# Side-chain swaps in an antibody Fv against a Lolium perenne pentatricopeptide repeat protein

The target was pentatricopeptide repeat-containing protein At5g10690-like isoform X2 from Lolium perenne, possibly a single domain of it.

Target sequence: MRRANALVAHFRQVLYEGQSVLLYNLLMKGYIKSNFPLGALTVKDEILRQGLKPDRLTYNTIIFACVKSEEIEKAFQFLKDMKEEAKRDGNPELLPDAVTYTTLLKLLKHVAGFRK

Starting Fv, with heavy (HC) and light (LC) chains each numbered sequentially: VH: QVQLTESGPGLVAPSQSLSITCTVSGFSLTSYLAHWVRQPPGKGLEWLVVIYSYGSTAYNSALKSRLSISKDNSKSQVFLKMNSLQTDDTAMYYCARDAVDVYWGQGTTLTVSS VL: DIELTQSPATLSVTPGDSVSLSCRASQSVIRYLHWYQQKSHESPRLLIKYAKRLQSGIPSRFSGSGSGTDFTLSINSVETEDFGMYFCQQDNSSPYTFGGGTKLEIK

Computed backbone of the complex, before any changes:
Amino acid sequence: MRRANALVAHFRQVLYEGQSVLLYNLLMKGYIKSNFPLGALTVKDEILRQGLKPDRLTYNTIIFACVKSEEIEKAFQFLKDMKEEAKRDGNPELLPDAVTYTTLLKLLKHVAGFRK
Amino acid sequence: QVQLTESGPGLVAPSQSLSITCTVSGFSLTSYLAHWVRQPPGKGLEWLVVIYSYGSTAYNSALKSRLSISKDNSKSQVFLKMNSLQTDDTAMYYCARDAVDVYWGQGTTLTVSS
Amino acid sequence: DIELTQSPATLSVTPGDSVSLSCRASQSVIRYLHWYQQKSHESPRLLIKYAKRLQSGIPSRFSGSGSGTDFTLSINSVETEDFGMYFCQQDNSSPYTFGGGTKLEIK
């Protein structure tokens, strides 16, 4: 918690200057690589607070963070969220893709159960 | 379209517990964070707590021992509980969604008095 | 905790005057400083996000400036609907904090 908050504070100085979803997506990948995948989940809320919209890479990255954290229910909720947002906004570029489903397959293998 | 509505007991006695509810519409709590903020009469605003879209929380450390936040995504409700109420907890209590735009509820008044 | 100090506490002006409200942070908040307006019996209304970003629906007579520790909200040619309380708020670090406010009142 405290360490994840410090990382966010450090990167906020740099990321605000870019004001793009791309830089936040990179921050999420950094959290995952630093073995703090749950920290990536806070970044989506920050994207929204900055007035930006999550893109497909945002959702694929956060679903991957859920895989790394063994958060099965959250991973499927984000899958549902990206579909619903694509419909609501009329944006087919936000629909799940092969990366989305390949990442979810890793979740099933990772938890050793085929519940879904 | 986006709307937040607080509801609570209005009047409680010292040492009792507060339970207030924020009911939201026009957006999903699975996708957006929510805050609780209070304002004592004639005074400034004090941030209490946030609940993130994924369910994690962060509390104002000065109040953390007395506060608890939770939510029910399916009911579109956020809950604030505060224990060991004192007269200086008398305030207007607001919930807010902090995202692209910031939306506030109208607030609910809590009076702590014997 | 980051303390936000607003000055003056009260500012009495005539409609048409231009004014500046100050907010000073006890340590750097970079640009994570926001300005709210609150009228009697109303919820706070966001005017300026991230020091300088005017929010949708807010009149262009409002502007924000500053970074780090010293911030200013400016109102060019105050209108009668502008009287009320003004708060700064930081979300650079937890806990998020508000300033004590500046009351803008008719002279």

All structures and changes in binding described here were predicted, and none was measured.

## 1. HC Y54F

For HC Y54F, predicted binding was essentially unchanged from the starting design, which remained the reference. In CDR-H2, Tyr54 had rested against target Leu41 and Lys74, whereas phenylalanine lay against target Leu38, Leu41 and Thr42. The ring thus traded neighbours on a largely nonpolar helical patch, and removing the hydroxyl appeared to matter little.

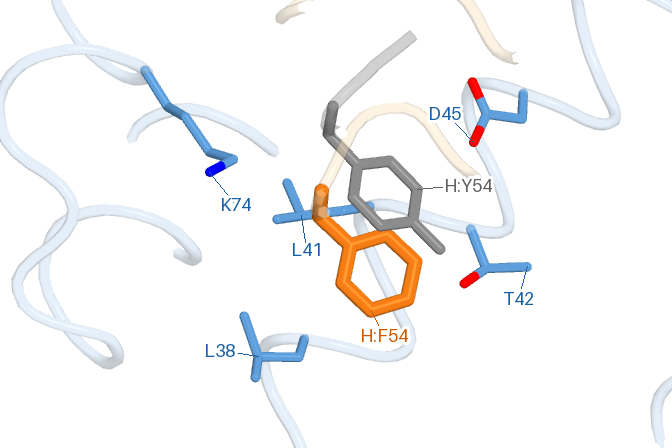
HC Y54F with target Leu38, Leu41, Thr42, Asp45 and Lys74, showing the old side chain in gray, the new one in orange and target residues in blue. Dashes in these pictures mark polar contacts in a single prediction; the text counts only contacts that most of the models share.

## 2. HC Y54M

When introduced into the reference, HC Y54M improved predicted binding. Methionine kept the contact with target Leu41 and exchanged Lys74 for Met1 and Leu38. Elsewhere, LC Arg53 lost its hydrogen bond to target Gln19. Since phenylalanine had also reached Leu38 without benefit, the gain may have come from how a flexible, nonpolar side chain settled into the patch. This mutant became the reference.

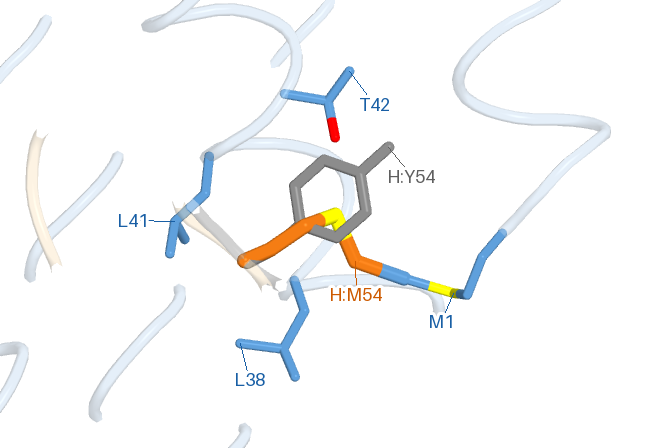
HC Y54M with target Met1, Leu38, Leu41 and Thr42, the earlier binder overlaid on the new pose.

## 3. LC S94T

Versus the reference, LC S94T was predicted to bind about equally well. Neither serine nor threonine at this CDR-L3 position made lasting contact with the target, so the added methyl group probably had nothing to engage. The swap was not kept.

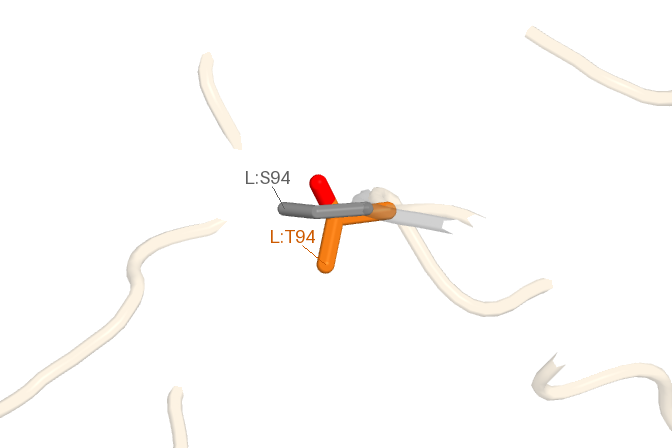
LC S94T, with no target residue near enough to be drawn.

## 4. HC V100K

HC V100K likely made the Fv a tighter binder than the reference, according to the prediction. Like valine, the CDR-H3 lysine formed a backbone-to-backbone hydrogen bond with target Leu48 and touched Gly51, but it gave up valine's packing against Leu48. HC Ala99 now met Leu48, HC Met54 moved from target Met1 and Leu38 to Lys74 and Phe78, and LC Asp91 lost its salt bridge to target Arg12. These mixed changes did not clearly explain the gain. The swap was carried into the new reference.

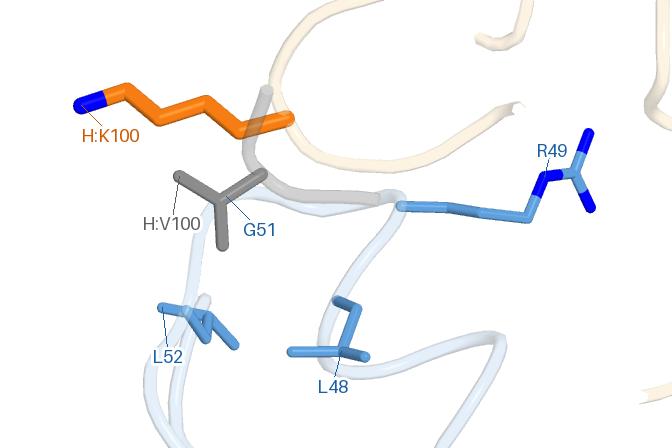
HC V100K with target Leu48, Arg49, Gly51 and Leu52.

## 5. HC M54F + HC A99Q + LC R31N + LC N92S

Introduced together, HC M54F + HC A99Q + LC R31N + LC N92S produced a predicted gain in binding over the reference. The pose shifted. HC Phe54 kept the backbone hydrogen bond to target Lys74 and spread across Ala4, Leu38, Leu41, Thr42 and Asp45, where methionine had met Leu41, Lys74 and Phe78. In CDR-H3, Ala99 had touched only target Leu48, whereas glutamine also lay along Arg49 and hydrogen-bonded to the side chain and backbone of Asp45.

In CDR-L1, Asn31 hydrogen-bonded to target Glu17, replacing arginine's hydrogen bond and packing with Tyr16. In CDR-L3, Ser92 lost the backbone hydrogen bond that asparagine had made to target Arg12. CDR-H1 gained contacts with target Lys44, Lys74 and Gln77, while a few HC contacts lapsed elsewhere. Broader packing and new polar bonds plausibly helped, but no single swap could be credited. All four entered the reference.

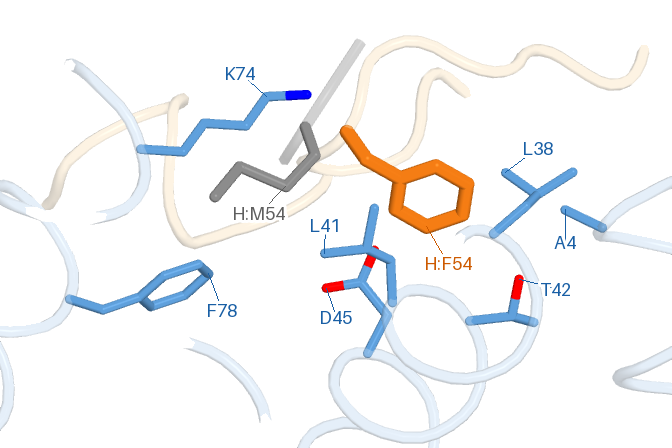
HC M54F with target Ala4, Leu38, Leu41, Thr42, Asp45, Lys74 and Phe78.

## 6. HC D98I

For HC D98I, predicted binding was greatly weakened relative to the reference. Asp98 in CDR-H3 had lain against target Arg49 and formed a salt bridge with it. The mutant could not be placed reliably on the target. Isoleucine cannot offset the arginine's charge, which suggested that this ion pair was an anchor. The swap was discarded.

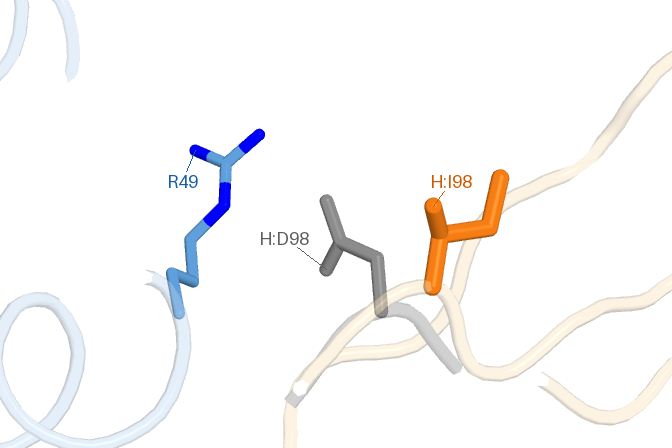
HC D98I with target Arg49, the mutant overlaid on the earlier design's pose.

## 7. LC R53K

When introduced into the reference, LC R53K had no appreciable effect on predicted binding. In this pose, Arg53 of CDR-L2 only grazed target Gln50, and lysine made no persistent contact. A charge-preserving swap at the rim apparently cost little and added little, and it was not retained.

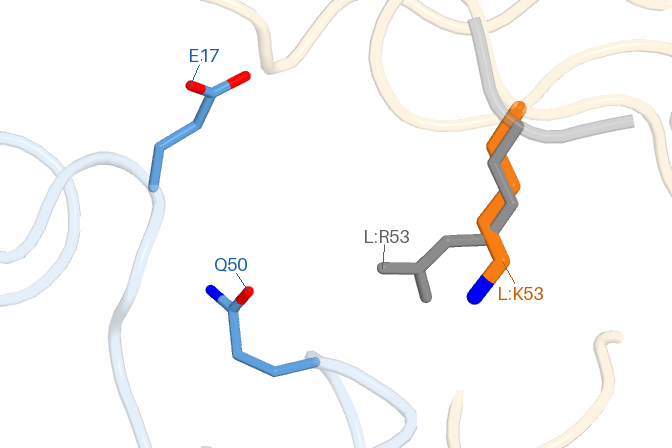
LC R53K with target Glu17 and Gln50.

## 8. HC S28I + LC Y32F + LC S94A + LC Y96D

Versus the reference, HC S28I + LC Y32F + LC S94A + LC Y96D was predicted to bind far worse. No dependable pose emerged. HC Ser28 had touched target Gln77, and LC Ser94 had merely brushed Asn5. The tyrosines had done more. LC Tyr32 in CDR-L1 had rested on target Arg12 and Tyr16 and hydrogen-bonded to Gln50 and the Leu15 backbone, while LC Tyr96 in CDR-L3 had held target Arg49 by packing and a hydrogen bond. Their replacement was the likeliest cause, though this mutant could not separate the swaps. None was kept.

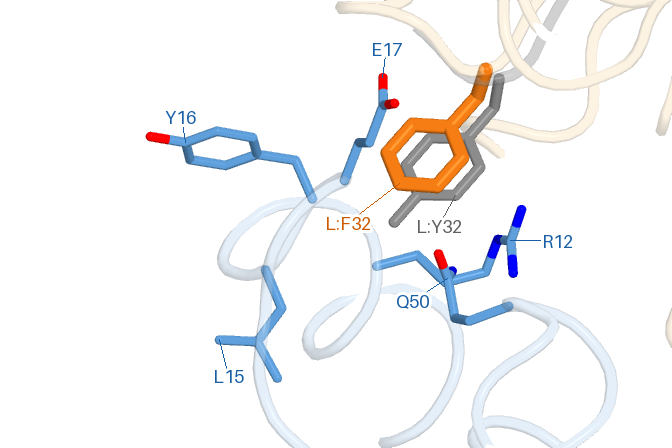
LC Y32F with target Arg12, Leu15, Tyr16, Glu17 and Gln50.

## 9. LC S92I

By prediction, LC S92I left the Fv neither tighter nor looser than the reference. Serine had skimmed target Ala9 and Arg12, while isoleucine leaned on Gln13. Nonpolar bulk against a polar helix surface seemed to offer little, and Ser92 stayed.

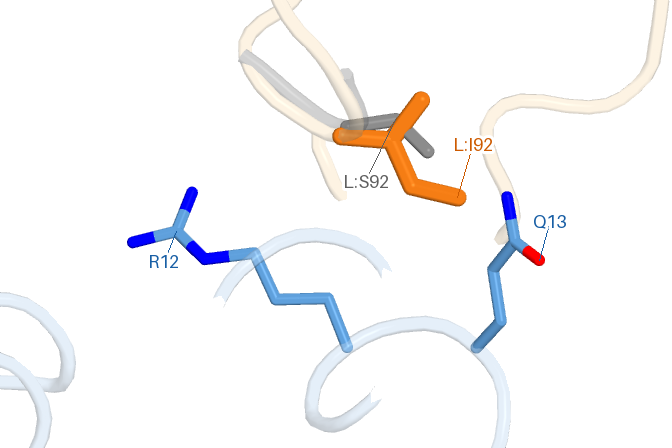
LC S92I with target Arg12 and Gln13.

## 10. HC Y32F + HC F54H + HC S56F + LC D91L

Introduced into the reference, HC Y32F + HC F54H + HC S56F + LC D91L produced a large loss in predicted binding. The modelled complex was too uncertain to show new contacts. Previously, HC Tyr32 had met target Leu48, HC Phe54 had covered the patch around Leu38 and Leu41, and HC Ser56 had sat at its edge. LC Asp91 had formed salt bridges with target Arg12 and Arg49 and a backbone hydrogen bond to Arg12. Removing that charge, placing a polar ring on the leucines or crowding position 56 could each have contributed. The reference stood.

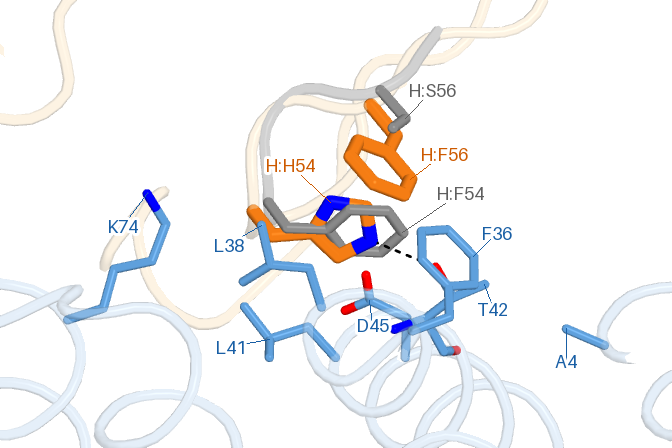
HC F54H + HC S56F with target Ala4, Phe36, Leu38, Leu41, Thr42, Asp45 and Lys74.

## 11. HC S53T

For HC S53T, predicted binding fell far below that of the reference. Ser53 in CDR-H2 had hydrogen-bonded to both target Lys44 and Asp45. Threonine kept the side-chain and backbone bonds to Asp45 and pressed against it, but lost Lys44. Despite new contacts from HC Leu33 and LC Ser94, CDR-H1 lost contacts with target Lys44, Lys74 and Gln77. The extra methyl group may have unseated the neighbouring loop at a tight site. Serine was retained.

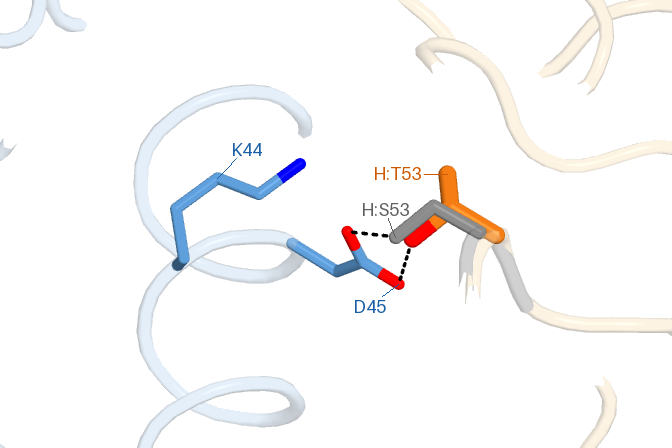
HC S53T with target Lys44 and Asp45.

## 12. HC S28G + LC K49L + LC Y50S + LC S94T

When introduced into the reference, HC S28G + LC K49L + LC Y50S + LC S94T severely impaired predicted binding. LC Lys49 in the framework and LC Tyr50 in CDR-L2 had each hydrogen-bonded to the backbone of target Arg49, with the tyrosine also lying against Gln50. Leucine and serine made only glancing contacts there. HC Gly28 lost target Gln77, and HC packing against target Val8, Leu48 and Lys74 also diminished. LC Thr94 gained a hydrogen bond to target Asn5. Losing both bonds to the Arg49 backbone was a plausible cause, though it was not isolated. The mutant was dropped.

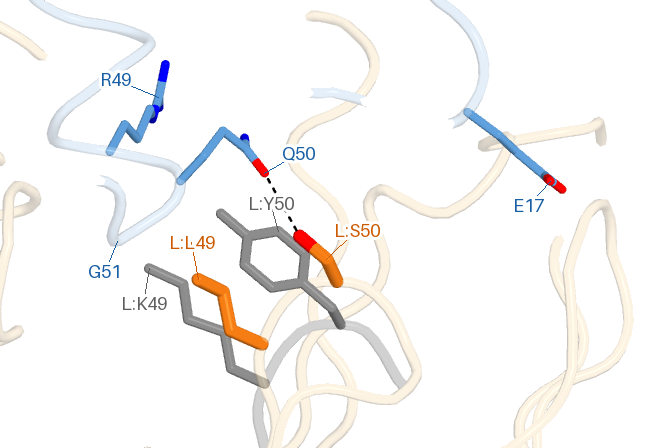
LC Y50S + LC K49L with target Glu17, Arg49, Gln50 and Gly51.

## 13. HC L33H

Versus the reference, HC L33H was expected to bind much worse. Leu33 in CDR-H1 had lain against target Arg49, and with histidine no trustworthy pose was found. A rigid, polar ring may have been a poor substitute for an aliphatic surface beside this closely surrounded arginine. Leucine was kept.

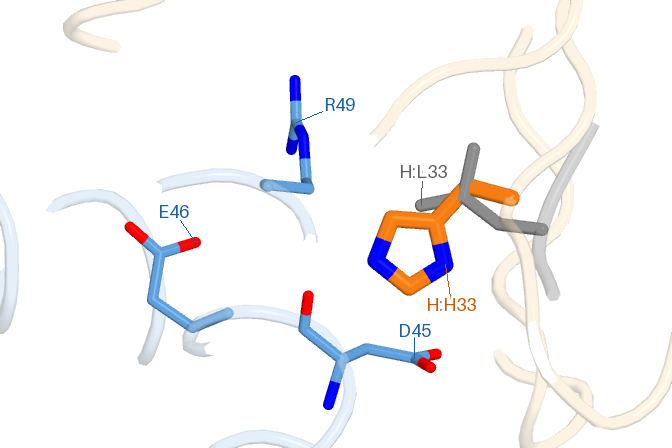
HC L33H with target Asp45, Glu46 and Arg49, the mutant overlaid on the earlier design's pose.

## 14. LC Y32F

LC Y32F likely made the Fv a much looser binder than the reference, as modelled. Phenylalanine still lay against target Arg12 and Tyr16 and also met Gln13 and Gln50, but the hydrogen bonds to Gln50 and the Leu15 backbone were gone. CDR-H2 gained contacts with target Asn5 and Lys74, while CDR-H1 slipped off Lys74 and Gln77. Because only a hydroxyl was removed, its bonds appeared to help position the whole Fv. This swap alone could have accounted for the loss in mutant 8, and it was not adopted.

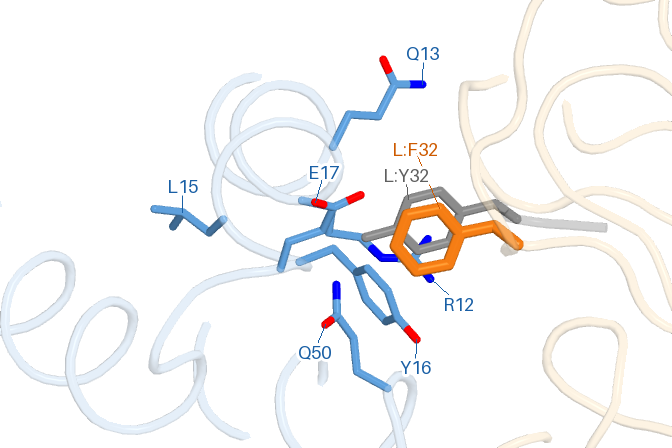
LC Y32F with target Arg12, Gln13, Leu15, Tyr16, Glu17 and Gln50.

## 15. HC Y52M + HC K100F + LC Y32N + LC K49G

Introduced into the reference, HC Y52M + HC K100F + LC Y32N + LC K49G produced a steep drop in predicted binding. No credible pose remained. HC Tyr52 had covered target Ala4, Val8 and Asp45. HC Lys100, besides engaging target Leu48, had formed a salt bridge with Glu85 in the reference pose, which phenylalanine could not do. The LC swaps removed the Tyr32 ring and hydroxyl and the Lys49 amine that bonded to the target Arg49 backbone. Their separate effects could not be resolved, and none was kept.

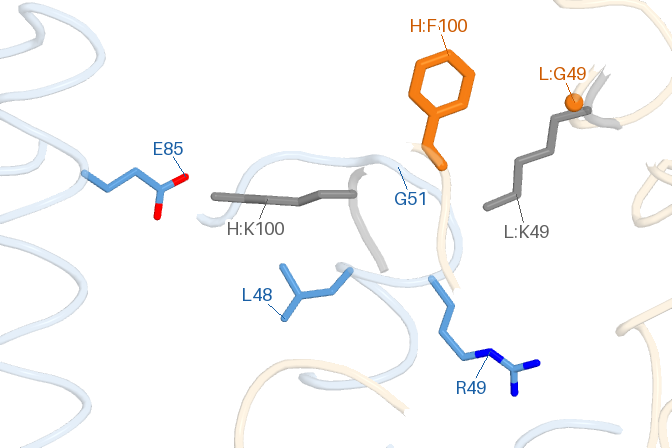
HC K100F + LC K49G with target Leu48, Arg49, Gly51 and Glu85, the mutant overlaid on the earlier design's pose.

## Best design and target preferences

Mutant 5 was the best design overall, differing from the start by HC Y54F + HC A99Q + HC V100K + LC R31N + LC N92S. It was predicted to bind far better than the starting Fv, with a confidently modelled interface.

Final sequence: VH: QVQLTESGPGLVAPSQSLSITCTVSGFSLTSYLAHWVRQPPGKGLEWLVVIYSFGSTAYNSALKSRLSISKDNSKSQVFLKMNSLQTDDTAMYYCARDQKDVYWGQGTTLTVSS VL: DIELTQSPATLSVTPGDSVSLSCRASQSVINYLHWYQQKSHESPRLLIKYAKRLQSGIPSRFSGSGSGTDFTLSINSVETEDFGMYFCQQDSSSPYTFGGGTKLEIK

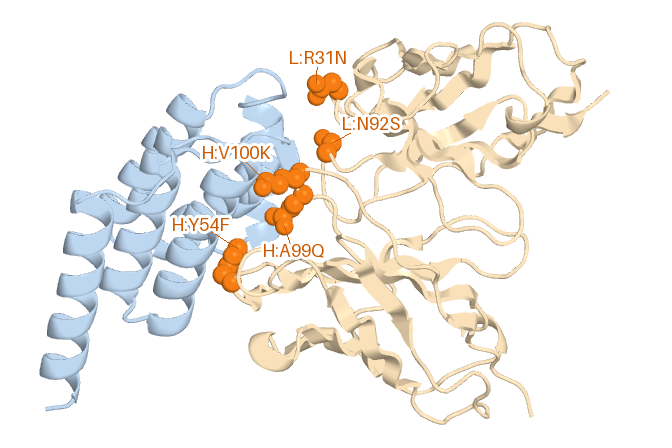
The final complex, with the target in pale blue, the binder in pale orange and side chains that differ from the start as orange spheres.

The predictions favored enclosing target Arg49, with acids at HC 98 and LC 91, leucine at HC 33, tyrosine at LC 96, and hydrogen-bond donors to its backbone at LC 49 and 50. They also favored a small serine at HC 53 bridging target Lys44 and Asp45, and tyrosine at LC 32 bonding to target Gln50 and the Leu15 backbone. Single swaps supported HC 33, 53 and 98 and LC 32, while the other assignments rested on contacts and combined mutants.

Predicted gains came with lysine at HC 100 and with a nonpolar residue against target Leu38 and Leu41 at HC 54, either methionine or, alongside HC Gln99, LC Asn31 and LC Ser92, phenylalanine. Single swaps at LC 53, 92 and 94 made little difference. The changes to avoid were those that removed charge or hydrogen bonds around target Arg49, put histidine at HC 33, branched HC Ser53 or stripped the hydroxyl from LC Tyr32.